A binder for this histidine-containing phosphotransfer protein from rosids faced a mixed chemical problem. The largely helical site combined leucines and glycines with polar and charged side chains, so covering its nonpolar surface risked taking water away from groups that needed hydrogen-bond partners.

The target sequence was: MANKEVTIEQLFDTIRTMEEEGLLDFHFRVNYSLNKEASDPYHFAELLSNFCSDSQITIRDMISQVLEQSVNYQELEELCLKIKGGSSCLGVCRMADACGALGEAVDERSKEKCVEAVEAIKTEYLRVQDKINNIVRVMSTGEENRLS

The starting design, an 85-residue minibinder, was: SKHTDYAVLLISKYKGFDKDKVRETFEKAVNNIKNSDIDPNKLFSAEASKMLDELIKDSDIDVDEDDIRYLRDSIYWFLYLVINH

Here is the predicted structure of the unmutated complex.
């Protein structure tokens, strides 16, 4: 088991690598920096956890909807806005961009483009899911707060 | 709620938006949803989005066109969290 200082270094290395790969933008770091200003120092971890939970369910529902013979574009738009809000706010920027593409596909009422966009959203979520869950795990133990 | 306080802190750090104006806009949005017939489970609707756009436009927050999307997306997601969590 790595000591606390190694665990924190690994956390920041994970975040830095994700930023370098373009998976996270600066909004992620702004959220992280608020741990010392927010009344609940675990609030950002809670938001990330909720985002991942909600995203998994919502993406499943998106997939189910685009496979229907007759797509309910209003429902798909509502699902899209939900993930777009969380991803934009938390700095999960490739997911946010993929949600933008789904919004455009919905506006066109193009089932084929909606299928492609939903697949892209799923792909981008899978690229970040395990990494974000690991970040949440480290942040939820309070290791970094004790070193400040 | 703690989501409200966090939302105001987070959004205000983006390009130095005025914290008081952000809080006022967010609280108006919460009140409009509570005073409306909008189903809390359908917050991500065209009606709610239009209401939020109008509130942001009226807010006197100094924001360019690209930043409006971030402000709206962030307020919208935190509205969902406040109402449903």
């Amino acid at each position: 088991m790595a000591n606390k200082e190694v665990t924190i270094e690994q956390l920041f290395d994970t975040i830095r690598t994700m930023e370098e790969e373009g998976l996270l933008d600066f909004h992620f770091r702004v959220n992280y920096s608020l741990n010392k200003e927010a009344s609940d120092p675990y609030h950002f971890a809670e938001l990330l956890s909720n985002f991942c939970s909600d995203s998994q369910i919502t993406i499943r529902d998106m997939i189910s909807q685009v496979l229907e013979q007759s797509v309910n574009y209003q429902e798909l738009e509502e699902l899209c806005l939900k993930i777009k809000g969380g991803s934009s706010c938390l700095g999960v920027c490739r997911m946010a961009d993929a949600c933008g593409a789904l919004g455009e596909a919905v506006d066109e009422r193009s089932k084929e483009k909606c299928v492609e966009a939903v697949e892209a959203i799923k792909t981008e979520y899978l690229r970040v899911q395990d990494k974000i869950n690991n970040i949440v795990r480290v942040m939820s133990t309070g290791e970094e707060n004790r070193l400040s | 709620s703690k989501h409200t306080d966090y939302a105001v802190l987070l959004i205000s750090k983006y390009k130095g938006f005025d914290k008081d104006k952000v809080r006022e806009t967010f609280e108006k949005a919460v009140n409009n949803i509570k005073n409306s017939d909008i189903d809390p489970n359908k917050l991500f609707s065209a009606e709610a989005s239009k209401m939020l756009d109008e509130l942001i436009k009226d807010s006197d927050i100094d924001v360019d066109e690209d930043d409006i999307r971030y402000l709206r997306d962030s307020i919208y997601w935190f509205l969902y969290l406040v109402i449903n969590h």

All structures here were computed, and each binding outcome is a prediction drawn from them, not a measurement. Every trial was compared with the best design so far, called the parent sequence.

The first trial changed Trp77 to Gln in the binder's fourth helix. The modeled complex suggested that this loosened binding. Tryptophan had covered target Gly85, Gly86 and Cys89 while reaching Leu47 and Leu90. Glutamine hydrogen-bonded to the Gly86 backbone but lost both leucines. Glycines leave a helix surface open to a broad ring, which a flexible amide probably replaced poorly.

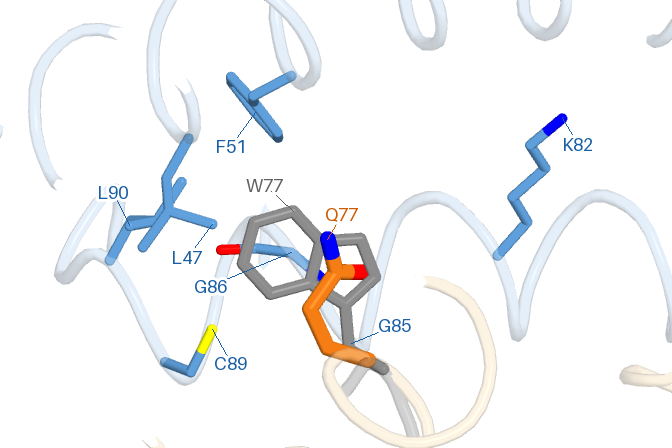
Trp77 to Gln is shown with the old side chain gray, the new one orange and target residues blue, including Leu47, Gly86 and Leu90. Here and below, any dashes link polar atoms that lie close in one sampled model; only those that persist from model to model count as bonds in the text.

Trial 2 combined Leu10 to Ser, Ser74 to Phe and His85 to Asn. The variant's predicted affinity decreased sharply. In the first helix, serine only grazed target Asn31 and Leu34, where leucine had rested. In the fourth, Phe74 gained packing against target His27 and Cys89, while loop residue 85 lost a faint contact with target Asp54. Thinner first-helix packing may have mattered, but no edit was isolated.

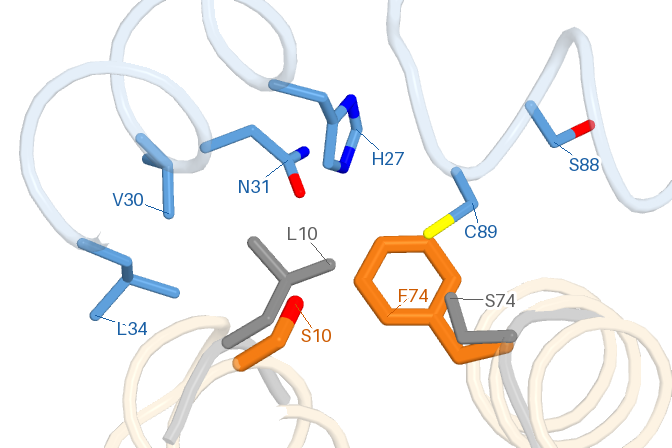
Leu10 to Ser and Ser74 to Phe are shown with target His27, Asn31, Leu34 and Cys89.

Trial 3 changed Tyr6 to His, Leu10 to Gln and Lys13 to Phe in the first helix. The predicted binding outlook was strongly negative. The original residues had all touched target Leu34, with Tyr6 also hydrogen-bonding to Asn31 and Lys13 pairing with Glu37. The variant could not be placed reliably on the target, leaving no new contacts to interpret.

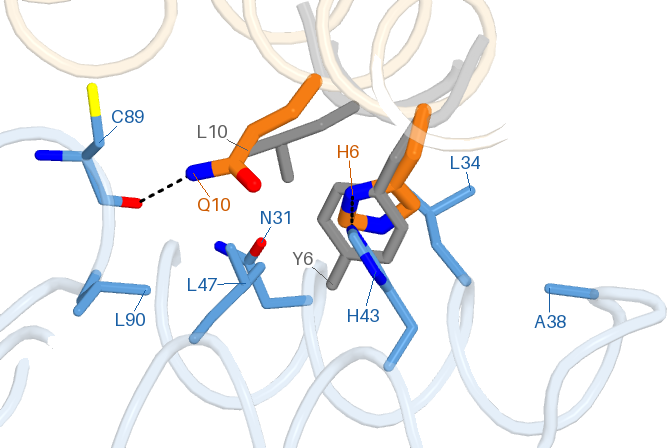
Tyr6 to His and Leu10 to Gln are shown with target Asn31, Leu34, His43 and Leu47.

Trial 4 changed Trp77 to Met. This binder was predicted to underperform the parent sequence. Methionine kept target Leu47, Gly86, Cys89 and Leu90 but lost Gly85. Together with the glutamine result, this suggested that the ring's flat shape mattered beyond its hydrophobicity.

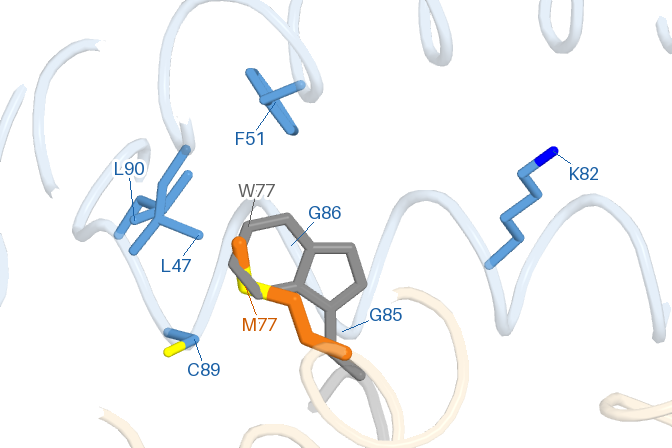
Trp77 to Met is shown with target Leu47, Gly85, Gly86, Cys89 and Leu90.

Trial 5 paired Ser74 to Val with Trp77 to Tyr. The modeled complex suggested essentially unchanged binding. Tyrosine covered target Gly85, Gly86 and Cys89 without reaching the leucines, while valine pressed on Cys89, which serine had only brushed. Either the smaller ring sufficed or valine offset its cost. The starting design remained the parent sequence.

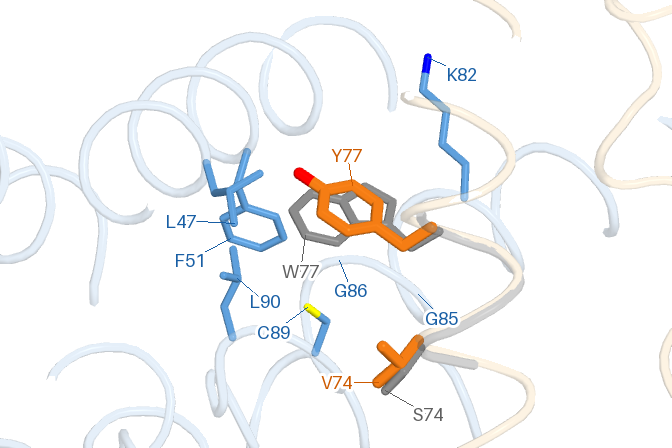
Trp77 to Tyr and Ser74 to Val are shown with target Gly85, Gly86 and Cys89.

Trial 6 changed Leu9 to Phe in the first helix and Lys42 to Arg in the third. Predicted affinity decreased. Phe9 kept target Leu34 and added Glu37, but Arg42 formed a salt bridge only with target Glu78, whereas lysine had also engaged Glu75. Binder Lys13 lost target Val30 as well. These losses may have outweighed the gains.

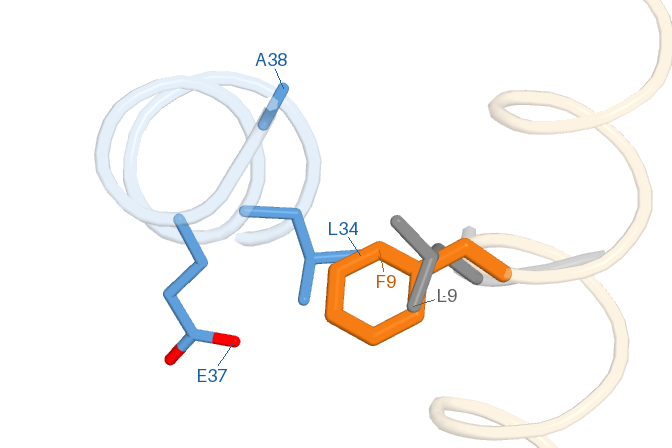
Leu9 to Phe is shown with target Leu34, Glu37 and Ala38.

Trial 7 changed binder Phe44 to Tyr in the third helix. The binding outlook was predicted to be positive, and the edit was carried forward. Both rings lay against target Glu78, Leu81 and Lys82, so local contacts did not explain the gain, though a hydroxyl may suit such charged surroundings. Elsewhere, binder Tyr14 gained a hydrogen bond to target His27 and contact with Val30.

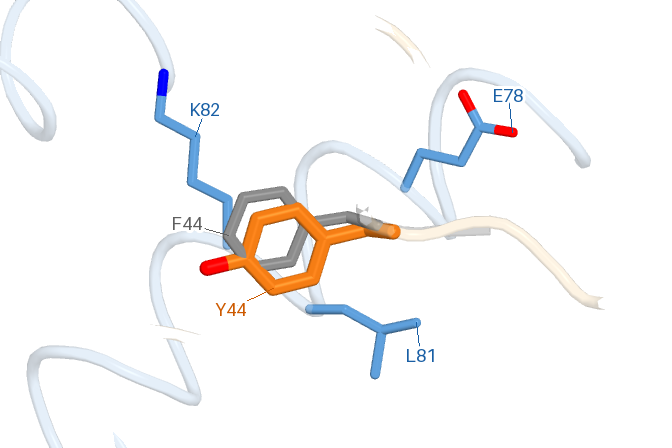
Phe44 to Tyr is shown with target Glu78, Leu81 and Lys82.

Trial 8 combined Tyr14 to Phe in the first helix with Phe78 to Asp in the fourth. This binder was predicted to outbind the parent sequence, and both edits were kept. Phe14 still lay against target Phe26, His27 and Val30, without the hydrogen bond. Asp78 gave up target Leu47 and Cys89, but binder Leu81 now met Leu47, and binder Tyr80 hydrogen-bonded to target Asp54. This trial alone could not apportion the credit.

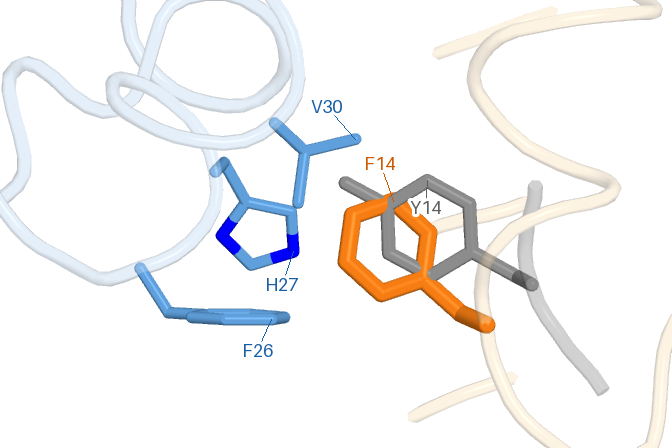
Tyr14 to Phe is shown with target Phe26, His27 and Val30.

Trial 9 changed Tyr6 to Trp, Phe14 to Tyr and Asn41 to Asp. The modeled complex pointed to looser binding. Trp6 spread onto target Ala38 and Phe44 and still hydrogen-bonded to Asn31, though no longer to its backbone. Tyr14 lost target Val30, and position 41 in the third helix made no lasting contact before or after. Wider coverage at position 6 thus did not guarantee improvement.

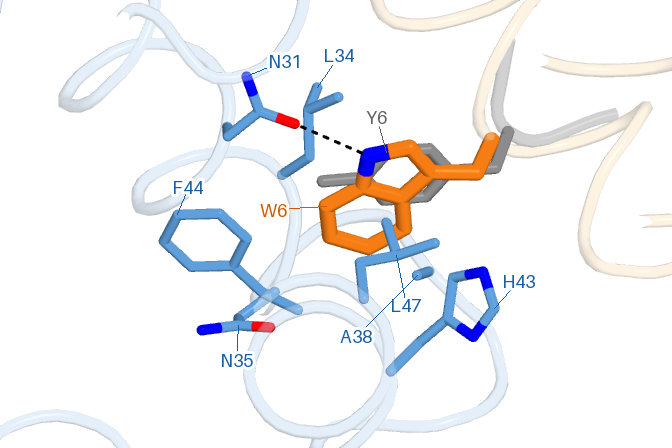
Tyr6 to Trp is shown with target Asn31, Leu34, Ala38 and Phe44.

Trial 10 made the Asn41 to Asp edit alone. Predicted affinity was maintained, and the parent sequence stood. Neither side chain engaged the target steadily, which probably explained why the added charge mattered little here.

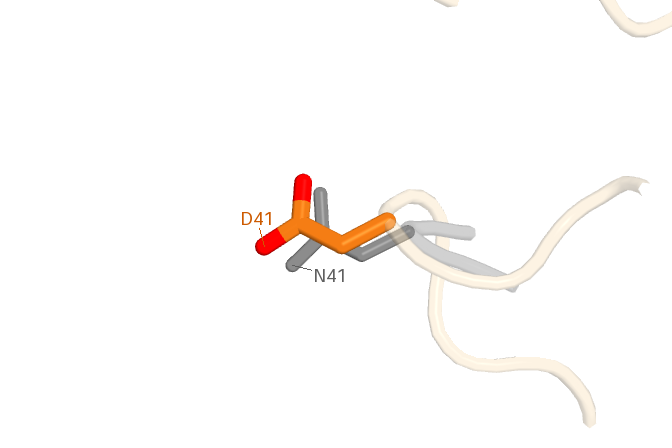
Asn41 to Asp is shown, with no target residue close enough to draw.

Trial 11 changed only Phe14 to Tyr. The computed binding outlook was strongly negative. Both rings touched target Phe26, His27 and Val30, so the contacts offered no explanation, although partly burying a hydroxyl can be costly. Because this reversed half of trial 8, it indicated that Phe14 mattered in that design. The milder loss in trial 9 suggested that the penalty depended on other residues.

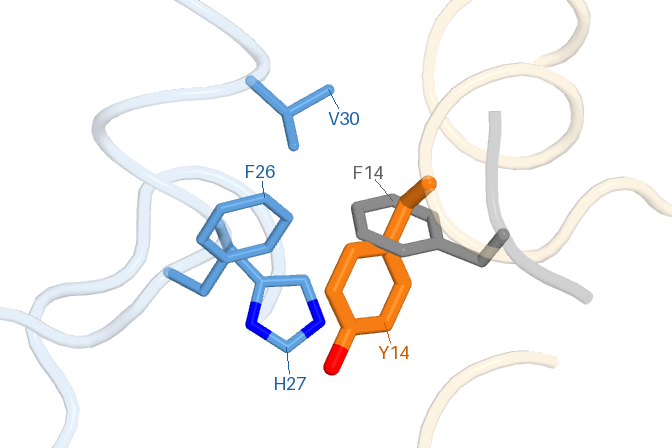
Phe14 to Tyr is shown with target Phe26, His27 and Val30.

Trial 12 combined Tyr6 to Phe, Lys13 to Arg and Tyr70 to Lys. This binder was predicted to fall far short of the parent sequence. The edits removed the hydroxyl available to target Asn31, altered the partner of Glu37, and took a fourth-helix ring away from His27, Ser88 and Cys89. No dependable bound arrangement emerged, so the cause remained unresolved.

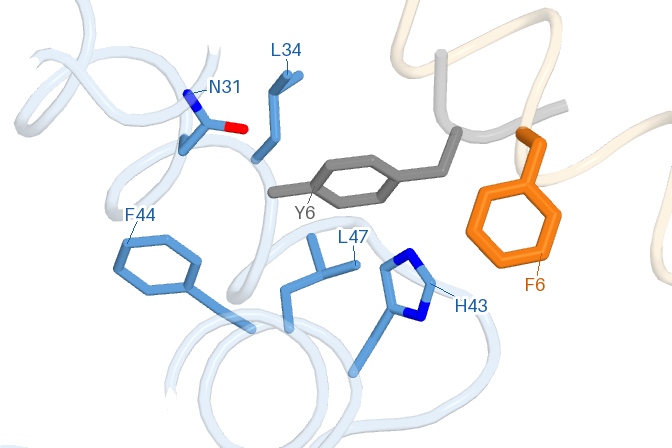
Tyr6 to Phe is shown with target Asn31, Leu34, His43 and Leu47.

Trial 13 changed Phe26 to Leu and Asn31 to Asp in the binder's second helix. The modeled complex suggested much looser binding. Neither position had a stable target contact before or after, yet binder Leu10 and Phe14 both lost target Val30. The edits may have disturbed the internal support that positioned the first helix.

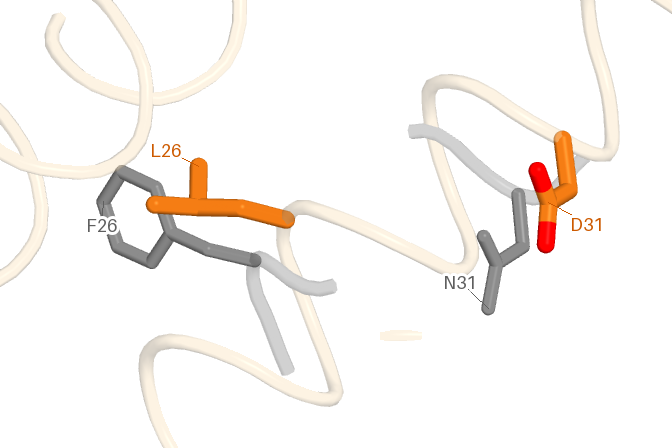
Binder edits Phe26 to Leu and Asn31 to Asp are shown, with no target residue close enough to draw.

Trial 14 paired Tyr6 to Trp with Asn41 to Asp. The variant's predicted affinity decreased greatly. Trp6 added target Asn35, Ala38 and Phe44 but lacked tyrosine's bond to the Asn31 backbone. Binder Phe14 lost target Val30, and Asp41 stayed unengaged. Since Asp41 alone had been neutral, the bulkier ring probably fitted poorly in this background.

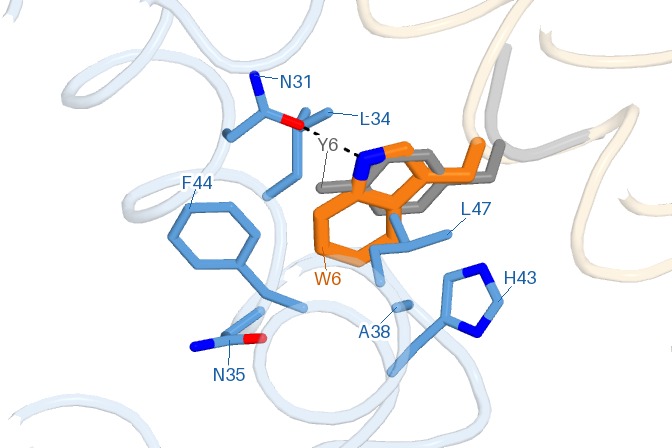
Tyr6 to Trp is shown with target Asn31, Asn35, Ala38 and Phe44.

Trial 15 combined Tyr6 to Trp, Asn41 to Asp and Asp78 to Phe. The predicted binding outlook was positive, and all three edits were carried forward. Phe78 regained target Leu47 and Cys89, while Trp6 made the same contacts as in trial 14. Asp41 now formed a salt bridge with target Lys82, despite lying near the like charge of Glu78, which binder Lys42 again engaged. Only Phe78 distinguished this variant from the previous one, so it accounted for the reversal. Because Trp6 and Phe78 both touched target Leu47, the rings may have worked together around it.

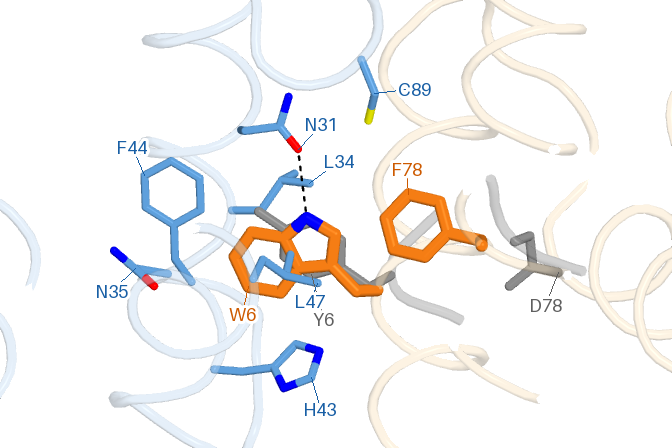
Tyr6 to Trp and Asp78 to Phe are shown with target Asn31, Phe44, Leu47 and Cys89.

Trial 16 changed Leu9 to Ser and Lys13 to Leu. This binder was predicted to match the parent sequence, which was retained. Ser9 kept target Leu34 but lost Glu37 and Ala38, and Leu13 gave up the hydrogen bond to target Ser33 and the salt bridge with Glu37. Such polar contacts may have been worth little in competition with water, or a new bond from binder Tyr80 to target Asp54 may have compensated.

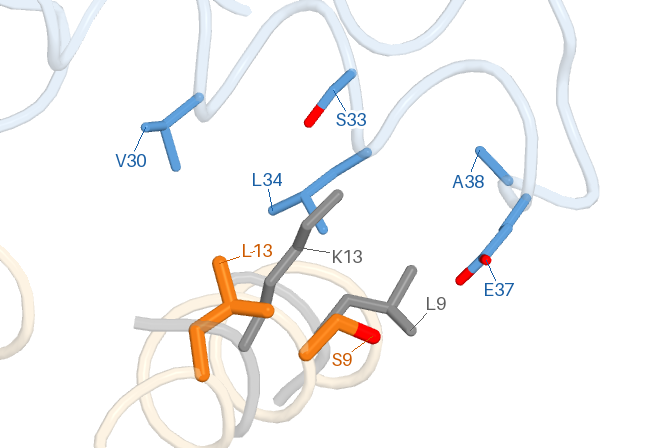
Lys13 to Leu and Leu9 to Ser are shown with target Ser33, Leu34, Glu37 and Ala38.

Trial 17 changed Tyr76 to Leu in the fourth helix. Predicted affinity dropped steeply. Tyrosine had rested on target Leu81 and Lys82, whereas leucine held neither, and binder Asp41 lost its salt bridge to Lys82. The ring probably supplied a reach and a flat face that the shorter, branched side chain could not.

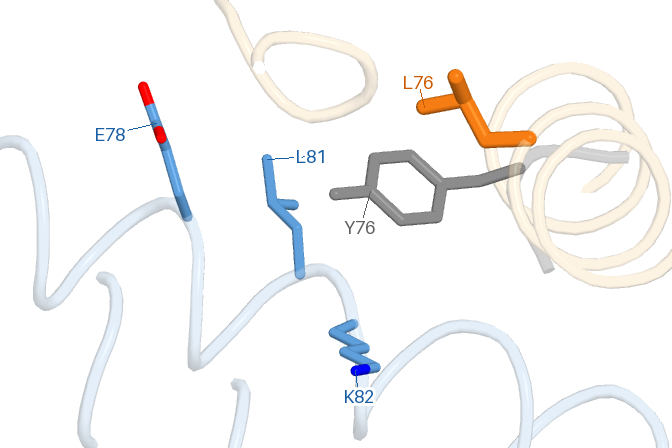
Tyr76 to Leu is shown with target Glu78, Leu81 and Lys82.

The best design overall came from trial 15 and was predicted to bind far better than the start. It carried Tyr6 to Trp, Tyr14 to Phe, Asn41 to Asp and Phe44 to Tyr, with position 78 returned to phenylalanine.

Its sequence was: SKHTDWAVLLISKFKGFDKDKVRETFEKAVNNIKNSDIDPDKLYSAEASKMLDELIKDSDIDVDEDDIRYLRDSIYWFLYLVINH

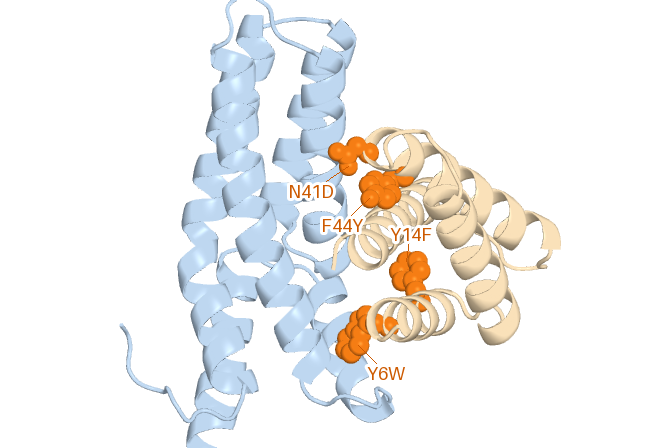
The whole final complex is shown with the target pale blue, the binder pale orange and the side chains that differ from the start as orange spheres.

For this target, the predictions favored an aromatic face on the binder's fourth helix: Trp77 over target Gly85, Gly86 and the nearby leucines, Tyr76 against Leu81 and Lys82, and Phe78 against Leu47 and Cys89. Tyrosine at 77 was tolerated alongside Val74. On the first helix, they favored a ring at position 6 able to hydrogen-bond to target Asn31, with tryptophan succeeding only alongside Phe78. Binder Phe14 and Tyr44 were favored when introduced, although neither held a steady contact in the final complex. Binder Asp41 and Lys42 complemented target Lys82 and Glu78, without evidence of an independent gain, and positions 9 and 13 tolerated some change.

The predictions argued against replacing the rings at 76 and 77 with the nonaromatic side chains tried. Less certainly, because the edits came in groups, they also disfavored making position 10 polar, removing the ring at 70 or altering the second helix. Above all, they favored side chains that suited their neighbors, since the same large ring could belong to a better or a much worse design depending on a residue in another helix.